Biochemist: The target is a carrier domain-containing protein from Catellatospora coxensis: MTEHPMTEDSVFRVVRTQICEVMDGLRPDDVTLDDRLADLGADSIDRMDVVAGAQRQLGLELEPRRFAGVSDIRSLVATLHAALSEQSRHPGGQAVPR

The starting antibody, with heavy (HC) and light (LC) chains each numbered sequentially: VH: QVQLVQSGAEVKKPGASVKVSCKASGYTFTRRNIHWVRQAPGQGLEYMGWIHPKIGKTNYAQKFQGRVTMTRDTSISTVYMEVRRLRSDDTAVYYCATENKGLDVWGQGTLVTVSS VL: DIVMTQSPSSLSASVGDRVTITCRASQNIENYLHWYQHEPGKAPKLLIYAASNLQGGVTSRFSGSGSGTDFTLTISTLQPEDFATYYCLQDYGSPLTFGGGTKVDIK

A model of the two together, with the target as the first chain:
Amino acid sequence: MTEHPMTEDSVFRVVRTQICEVMDGLRPDDVTLDDRLADLGADSIDRMDVVAGAQRQLGLELEPRRFAGVSDIRSLVATLHAALSEQSRHPGGQAVPR
Amino acid sequence: QVQLVQSGAEVKKPGASVKVSCKASGYTFTRRNIHWVRQAPGQGLEYMGWIHPKIGKTNYAQKFQGRVTMTRDTSISTVYMEVRRLRSDDTAVYYCATENKGLDVWGQGTLVTVSS
Amino acid sequence: DIVMTQSPSSLSASVGDRVTITCRASQNIENYLHWYQHEPGKAPKLLIYAASNLQGGVTSRFSGSGSGTDFTLTISTLQPEDFATYYCLQDYGSPLTFGGGTKVDIK
């Protein structure tokens, strides 16, 4: 099928969709790159659900330590986008153990 | 089955307040926002605002800011919408609706008539 | 507020006609656009969600298309029960906003 390199904006739209699915009452227009999930009302379970959902949509399965430096939506998007870029640079090269 | 049941019709004088209830059933009450929409005679649908039943957060359309208060009682799966300082142009049918994919389930409507 | 401009405000049509109703958003709302049918004395009924998805239990005579700012509701073959007022609604931003409505009357 089509194999576009995803832009950061495309990754942001995926993350935003997950935030709005997990956290009833938020609209896409309420979510910006500079927001923190906690300031939008997310508890720790909500944050885990957002991250897990975003990874599923993006076809990623990252170790939890990759998210240790994530403090806002921008840093979450950057982390996921970097991981997607790593996959593009190594197509068919590495199998990640399950 | 998801269902919203509203309180009955009300007749009020200008300057009074009205409080309409909306009782939810058939789903986990705290997991869906409840929205309020009204329709004045001869007019279109007018959005009023929403309440998040779990945390009690509200958002009101600008026209209603300062006159409308939405609250909830999670023990009886009920939200309330109060309009203060009623005017004749507040005469309308008031609806509550659940949020899922759009506003998918609606209450039956509550006619509020404001007349002197 | 995101302004939804719906057109036409009213139309007259005959049973069997193809009817097209449009909404334009004042900003990009992606596919966060929903269509409702409203008959006096009844609650509004969701027809189409997320621009193009038919709600369960709704006849396939209704279809929706568009994304971004321009959206269309189509009734392929108008039936007697379709004479009603139709509204678009955006839920991209708060407050949610309706279009002005389109009244479909029998010719």

Structural biologist: All structures and outcomes here are predictions, not measurements, and real binding may differ.

Biochemist: What does LC Y92K/G93Y do?

Structural biologist: In the third LC loop, Y92 rests on target P28 and D29 and shares a backbone hydrogen bond with D29; G93 grazes R27 and D29. Predicted affinity falls sharply. No reliable binding arrangement emerges, perhaps because a ring is lost at 92 while another crowds 93.

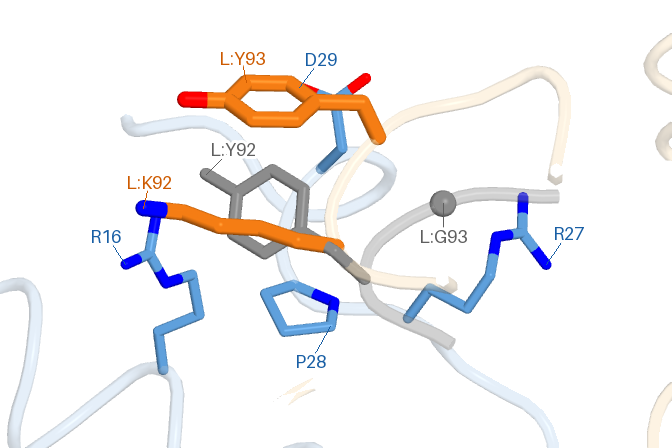
LC Y92K/G93Y near R27, P28 and D29, with old side chains gray, new ones orange and target residues blue. Only one of the repeated predictions is pictured each time, with dashes for its possible hydrogen bonds; a bond that most other predictions lack is treated as absent in the text.

Biochemist: And LC E30D/G93S?

Structural biologist: E30, in the first LC loop, forms a salt bridge with target R16, while G93 makes little contact. The mutant is predicted to improve binding and becomes the best design so far. LC D30 has no steady partner, but S93 packs against and hydrogen-bonds to target D29, suggesting that a small hydroxyl suits this spot.

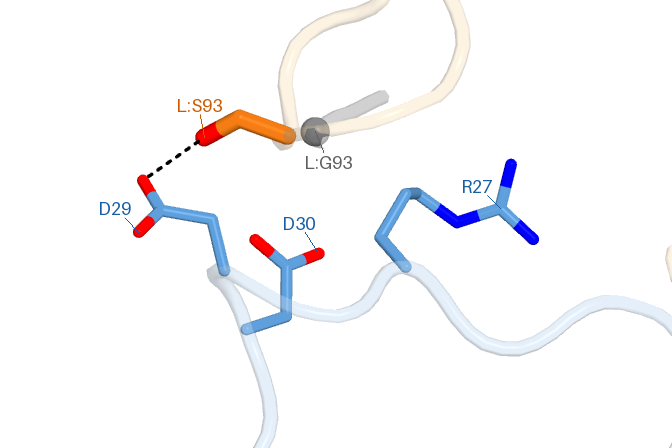
LC G93S beside target R27, D29 and D30.

Biochemist: Building on that, LC D91E/Y92W?

Structural biologist: D91 now only brushes target R27 and P28, and Y92 lies against P28 and D29. Predicted affinity drops steeply, with no convincing placement. Both side chains grow, possibly overfilling the space.

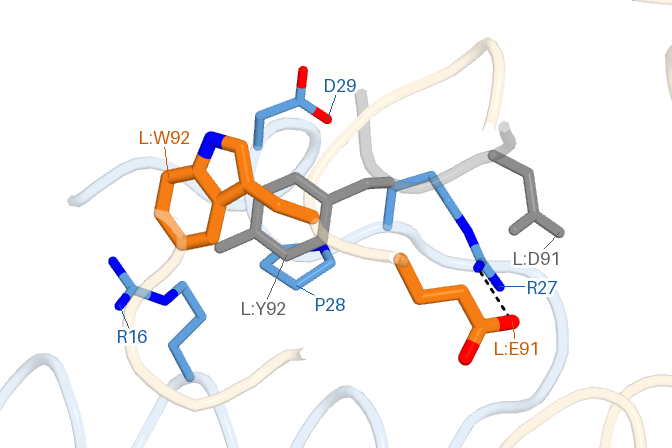
LC D91E/Y92W near target R27, P28 and D29.

Biochemist: How about HC E99N with LC S93W?

Structural biologist: E99, in the third HC loop, touches target G25 and pairs with R27; S93 holds D29. The combination is predicted to impair binding severely. The complex becomes uncertain, and either the lost charge or the indole's bulk could be responsible.

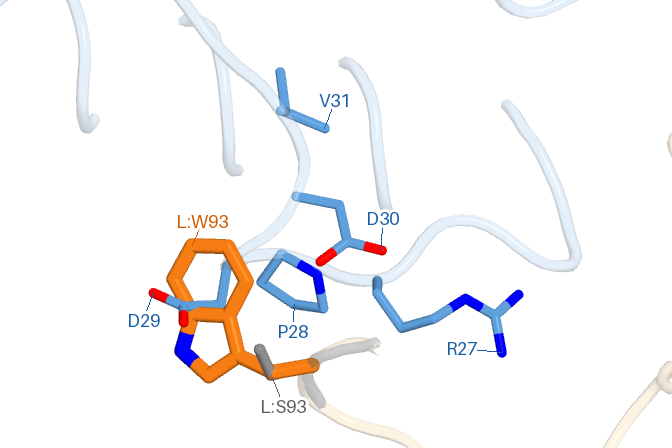
LC S93W, overlaid on the earlier pose, near target R27, D29 and D30.

Biochemist: What if LC S93W accompanies HC N100H?

Structural biologist: N100 only skims target D24, whereas S93 hydrogen-bonds to D29. Predicted affinity again falls far, without a dependable pose. The shared tryptophan is the likelier culprit, though it never appears alone.

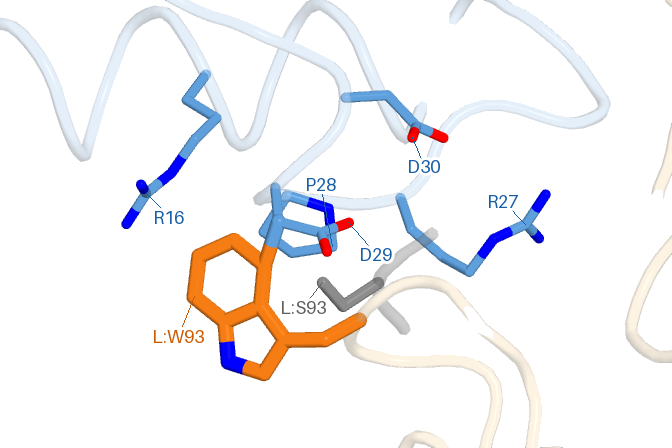
LC S93W near target R27, P28 and D29.

Biochemist: And HC E99S with LC Y32L?

Structural biologist: E99 bridges to target R27, and Y32, in the first LC loop, sits on P28. These swaps are predicted to impair binding greatly. No trustworthy arrangement remains, plausibly because two neighboring contacts weaken at once.

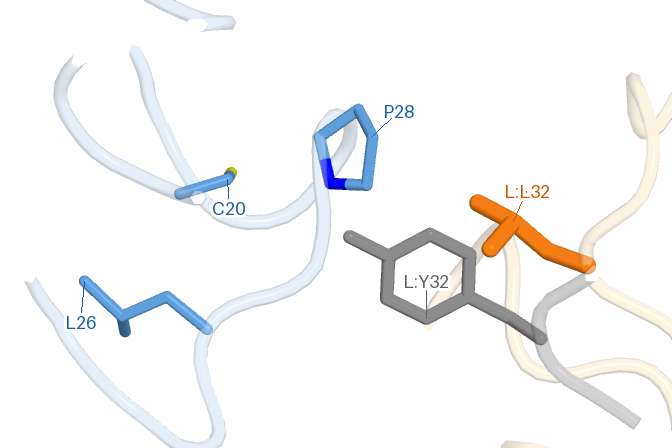
LC Y32L near target C20, L26 and P28.

Biochemist: What about HC E99Y with LC D91G?

Structural biologist: E99 has its contacts with target G25 and R27, while D91 hardly reaches R27 or P28. Predicted affinity rises, making this the best design so far. The antibody shifts: Y99 packs on and hydrogen-bonds to R27, the G91 backbone also bonds to R27, and HC N33 and H35 gain hydrogen bonds to target D24. Tyrosine offers arginine both a flat face and a hydroxyl, and glycine may make room, but their contributions cannot be separated.

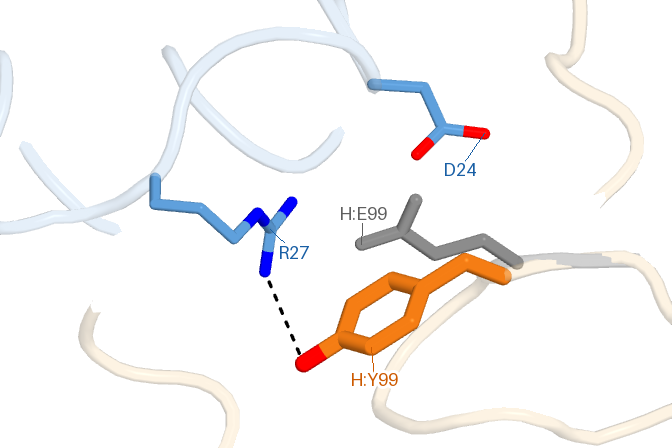
HC E99Y by target D24 and R27, with the old binder overlaid on the new pose.

Biochemist: From there, LC S93G/S94G?

Structural biologist: S93 grips target D29, and S94 lightly touches R27. There is a large fall in predicted affinity. G94 gains a backbone bond to D29, but G93 scarcely meets it, and contacts with target R13, E21 and D24 are lost. Adjacent glycines may loosen the loop.

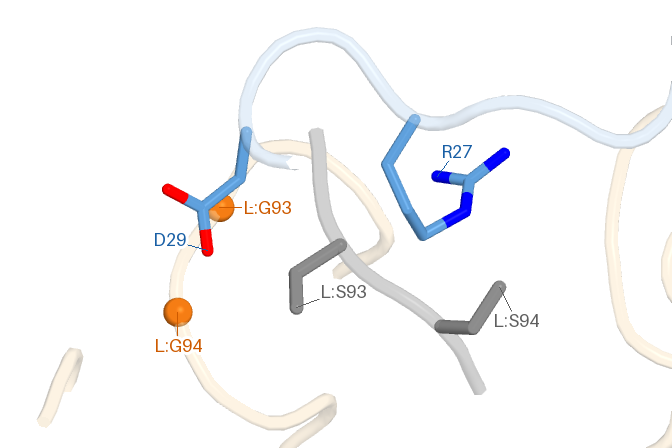
LC S93G/S94G beside target R27 and D29.

Biochemist: How does HC R32E/N33R fare?

Structural biologist: In the first HC loop, R32 grazes target D24, while N33 packs against it and makes a backbone hydrogen bond. Predicted affinity plunges, and no clear pose appears. Arginine may be too long here, or the new glutamate may repel D24.

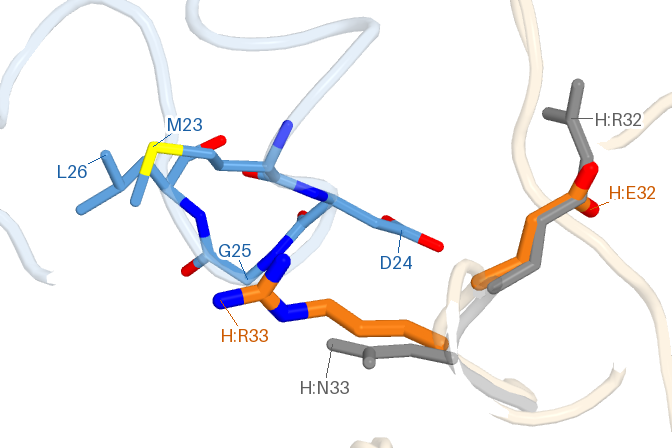
HC R32E/N33R, overlaid on the earlier pose, near target D24 and G25.

Biochemist: And HC Y99W with LC Y92V?

Structural biologist: Y99 holds target R27, and Y92 covers P28 and D29. The pair is predicted to impair binding heavily. W99 still packs on R27 but loses the hydrogen bond, and V92 makes only glancing contact. The antibody moves, gaining contacts around target L40 and G41 that apparently cannot replace its lost hold on D24.

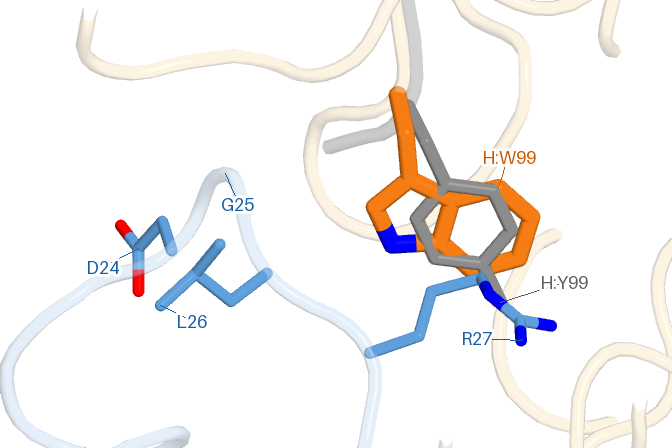
HC Y99W near target D24 and R27, with the old binder overlaid on the new pose.

Biochemist: What happens with LC S93W/S94K?

Structural biologist: S93 bonds to target D29, and S94 just reaches R27. Predicted affinity falls a long way, leaving the complex ill-defined. Every mutant with a ring at 93 has behaved this way, suggesting limited room; lysine near R27 could add repulsion.

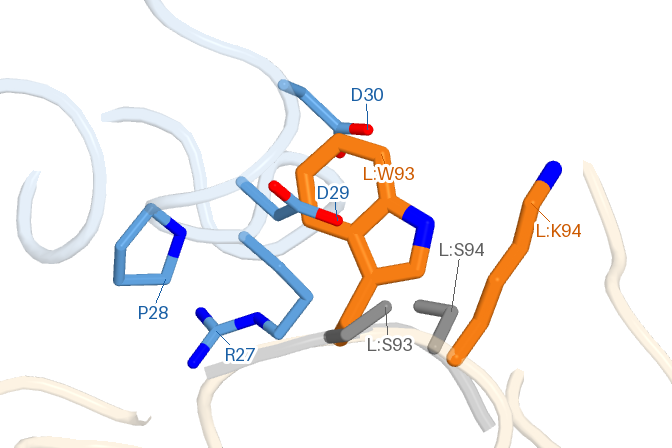
LC S93W/S94K, overlaid on the earlier pose, near target R27 and D29.

Biochemist: And LC Y32D/Y92Q?

Structural biologist: Y32 now hydrogen-bonds to target R16 and T17 and packs on R16 and P28; Y92 lies on P28 and D29. The mutant is predicted to impair binding substantially. Q92 keeps those contacts and adds a hydrogen bond to D29, while D32 pairs with R27. That salt bridge may pull the antibody out of place, since it shifts and HC N33 and H35 release D24.

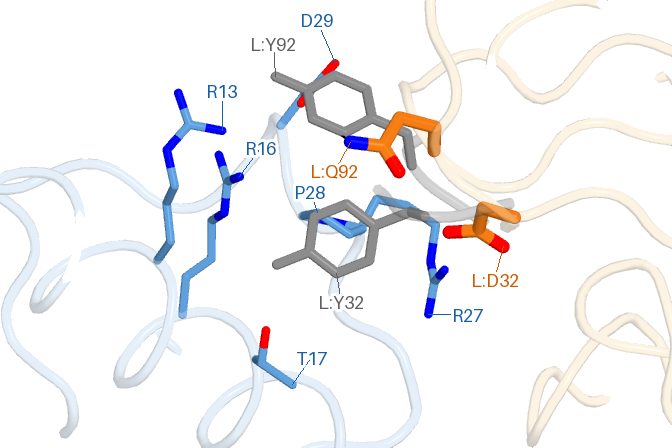
LC Y32D/Y92Q near target R16, T17, R27, P28 and D29.

Biochemist: What of HC H35Y with LC Y32L?

Structural biologist: H35 hydrogen-bonds to target D24, and Y32 spans R16, T17 and P28. Predicted affinity is far lower. In a shifted pose, Y35 bonds to R27 instead, HC N33 leaves D24, and L32 retains only P28. Leucine can evidently pack on the proline, but has no hydroxyl to offer the helix.

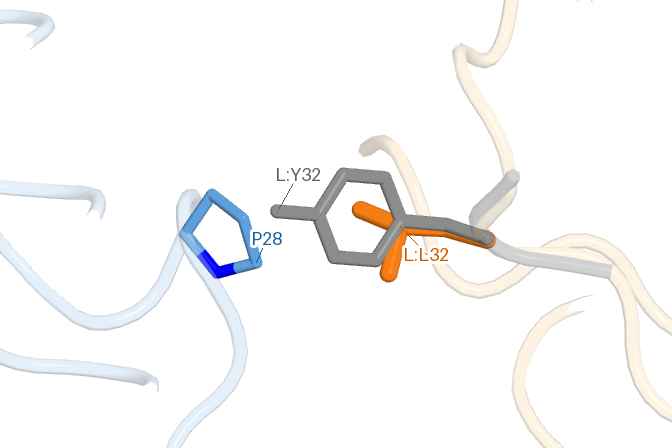
LC Y32L beside target P28, with the old binder overlaid on the new pose.

Biochemist: And LC Y32R/Y92Q?

Structural biologist: These tyrosines both touch target P28, with Y32 also reaching R16 and T17, and Y92 reaching D29. Predicted affinity falls drastically, and no credible placement survives. Q92 kept its contacts beside D32, so I suspect R32, whose charge would face target arginines.

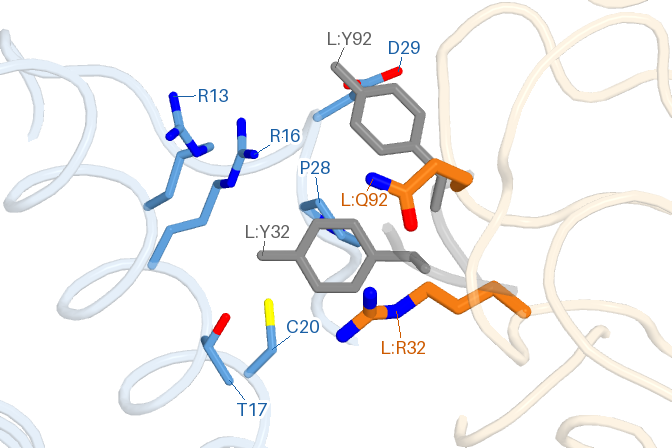
LC Y32R/Y92Q near target R13, R16, P28 and D29.

Biochemist: How about HC N33D with LC Y92N?

Structural biologist: N33 engages target D24, and Y92 engages P28 and D29. Predicted affinity is about level, so the best design so far stays. The antibody repositions: D33 pairs with R27 but nears the like-charged target D30, and N92 makes only faint contact. HC H35 and Y99 lose their hydrogen bonds, perhaps offset by HC W50 settling on R27 and HC N100 on G25.

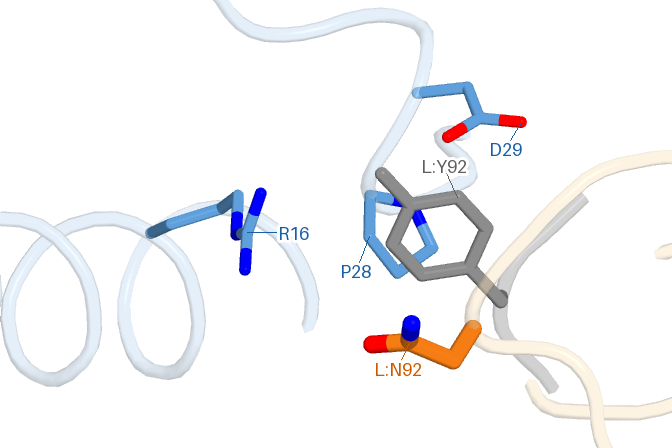
LC Y92N near target R16, P28 and D29.

Biochemist: And HC Y99S with LC S93G?

Structural biologist: Y99 packs on and bonds to target R27, as S93 does with D29. Shrinking both is predicted to impair binding badly. S99 makes a backbone bond with G25, G93 barely reaches the target, and LC G91 lets go of R27. The smaller residues probably leave this loop poorly held.

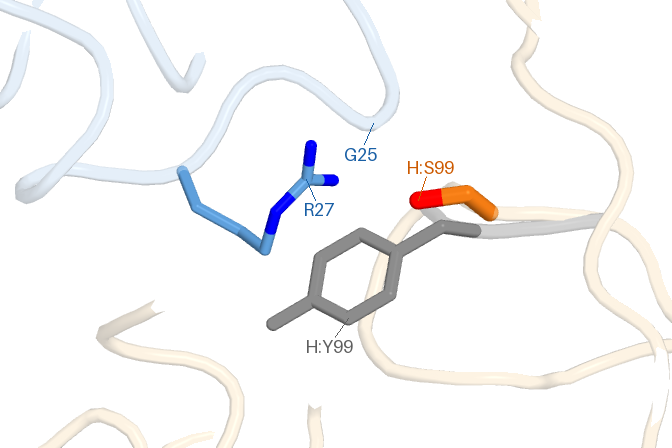
HC Y99S near target G25 and R27, with the old binder overlaid on the new pose.

Biochemist: What does HC N100R with LC D30E do?

Structural biologist: N100 has no steady contact, while LC D30 now bridges to target R13 and R16. Predicted affinity rises sharply, and both swaps are kept. E30 pairs with R16 alone, R100 only grazes E21, and LC S93 loses its packing on D29. Elsewhere, HC R31 and K54 gain salt bridges to target D43, and R31 packs on I45. These may account for the gain; the swapped residues' own contacts do not explain it.

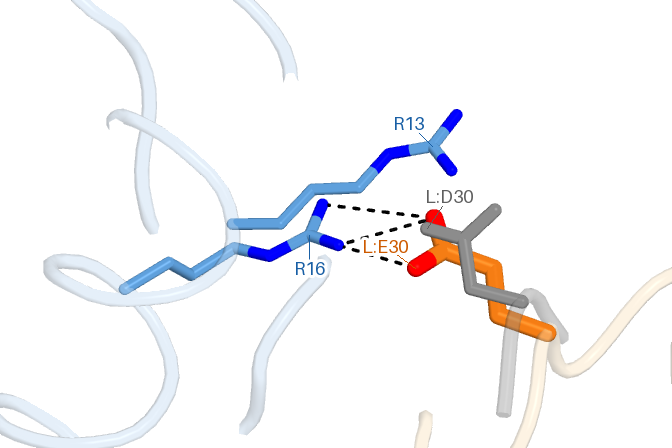
LC D30E beside target R13 and R16.

Biochemist: Which design is best overall, and what does this target want?

Structural biologist: That last mutant, carrying HC E99Y/N100R and LC D91G/G93S, with LC E30 restored. Its predicted affinity is far above the start's: VH: QVQLVQSGAEVKKPGASVKVSCKASGYTFTRRNIHWVRQAPGQGLEYMGWIHPKIGKTNYAQKFQGRVTMTRDTSISTVYMEVRRLRSDDTAVYYCATYRKGLDVWGQGTLVTVSS VL: DIVMTQSPSSLSASVGDRVTITCRASQNIENYLHWYQHEPGKAPKLLIYAASNLQGGVTSRFSGSGSGTDFTLTISTLQPEDFATYYCLQGYSSPLTFGGGTKVDIK

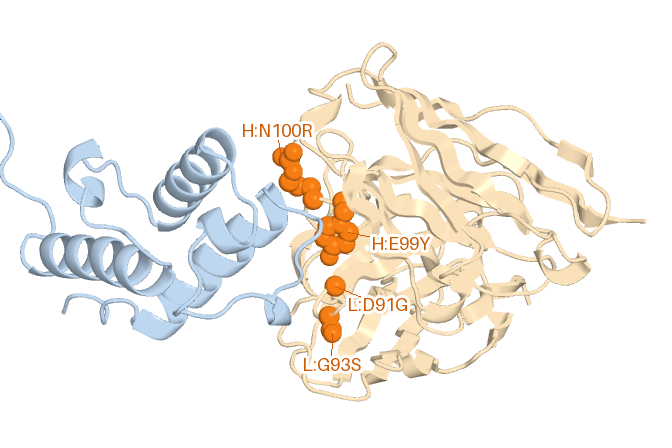
The final complex, target pale blue and binder pale orange, with side chains that differ from the start as orange spheres.

Structural biologist: The predictions favor a close grip on target D24 through D29. That means hydrogen-bonding side chains at HC 33 and 35 for D24, HC W50 against G25, and tyrosine at HC 99 with glycine at LC 91 for R27. Tyrosines at LC 32 and 92 cover P28, though 92 seems more negotiable, and a small serine at LC 93 serves D29. Around this core, they favor complementary charges: an acid at LC 30 for R16, and basic HC R31 and K54 for the acidic patch at D43 and D46.

They disfavor rings at LC 93 or reverting it to glycine, replacing LC Y32, and most shifts that give up D24. Since all swaps come in pairs, these single-position preferences remain inferences.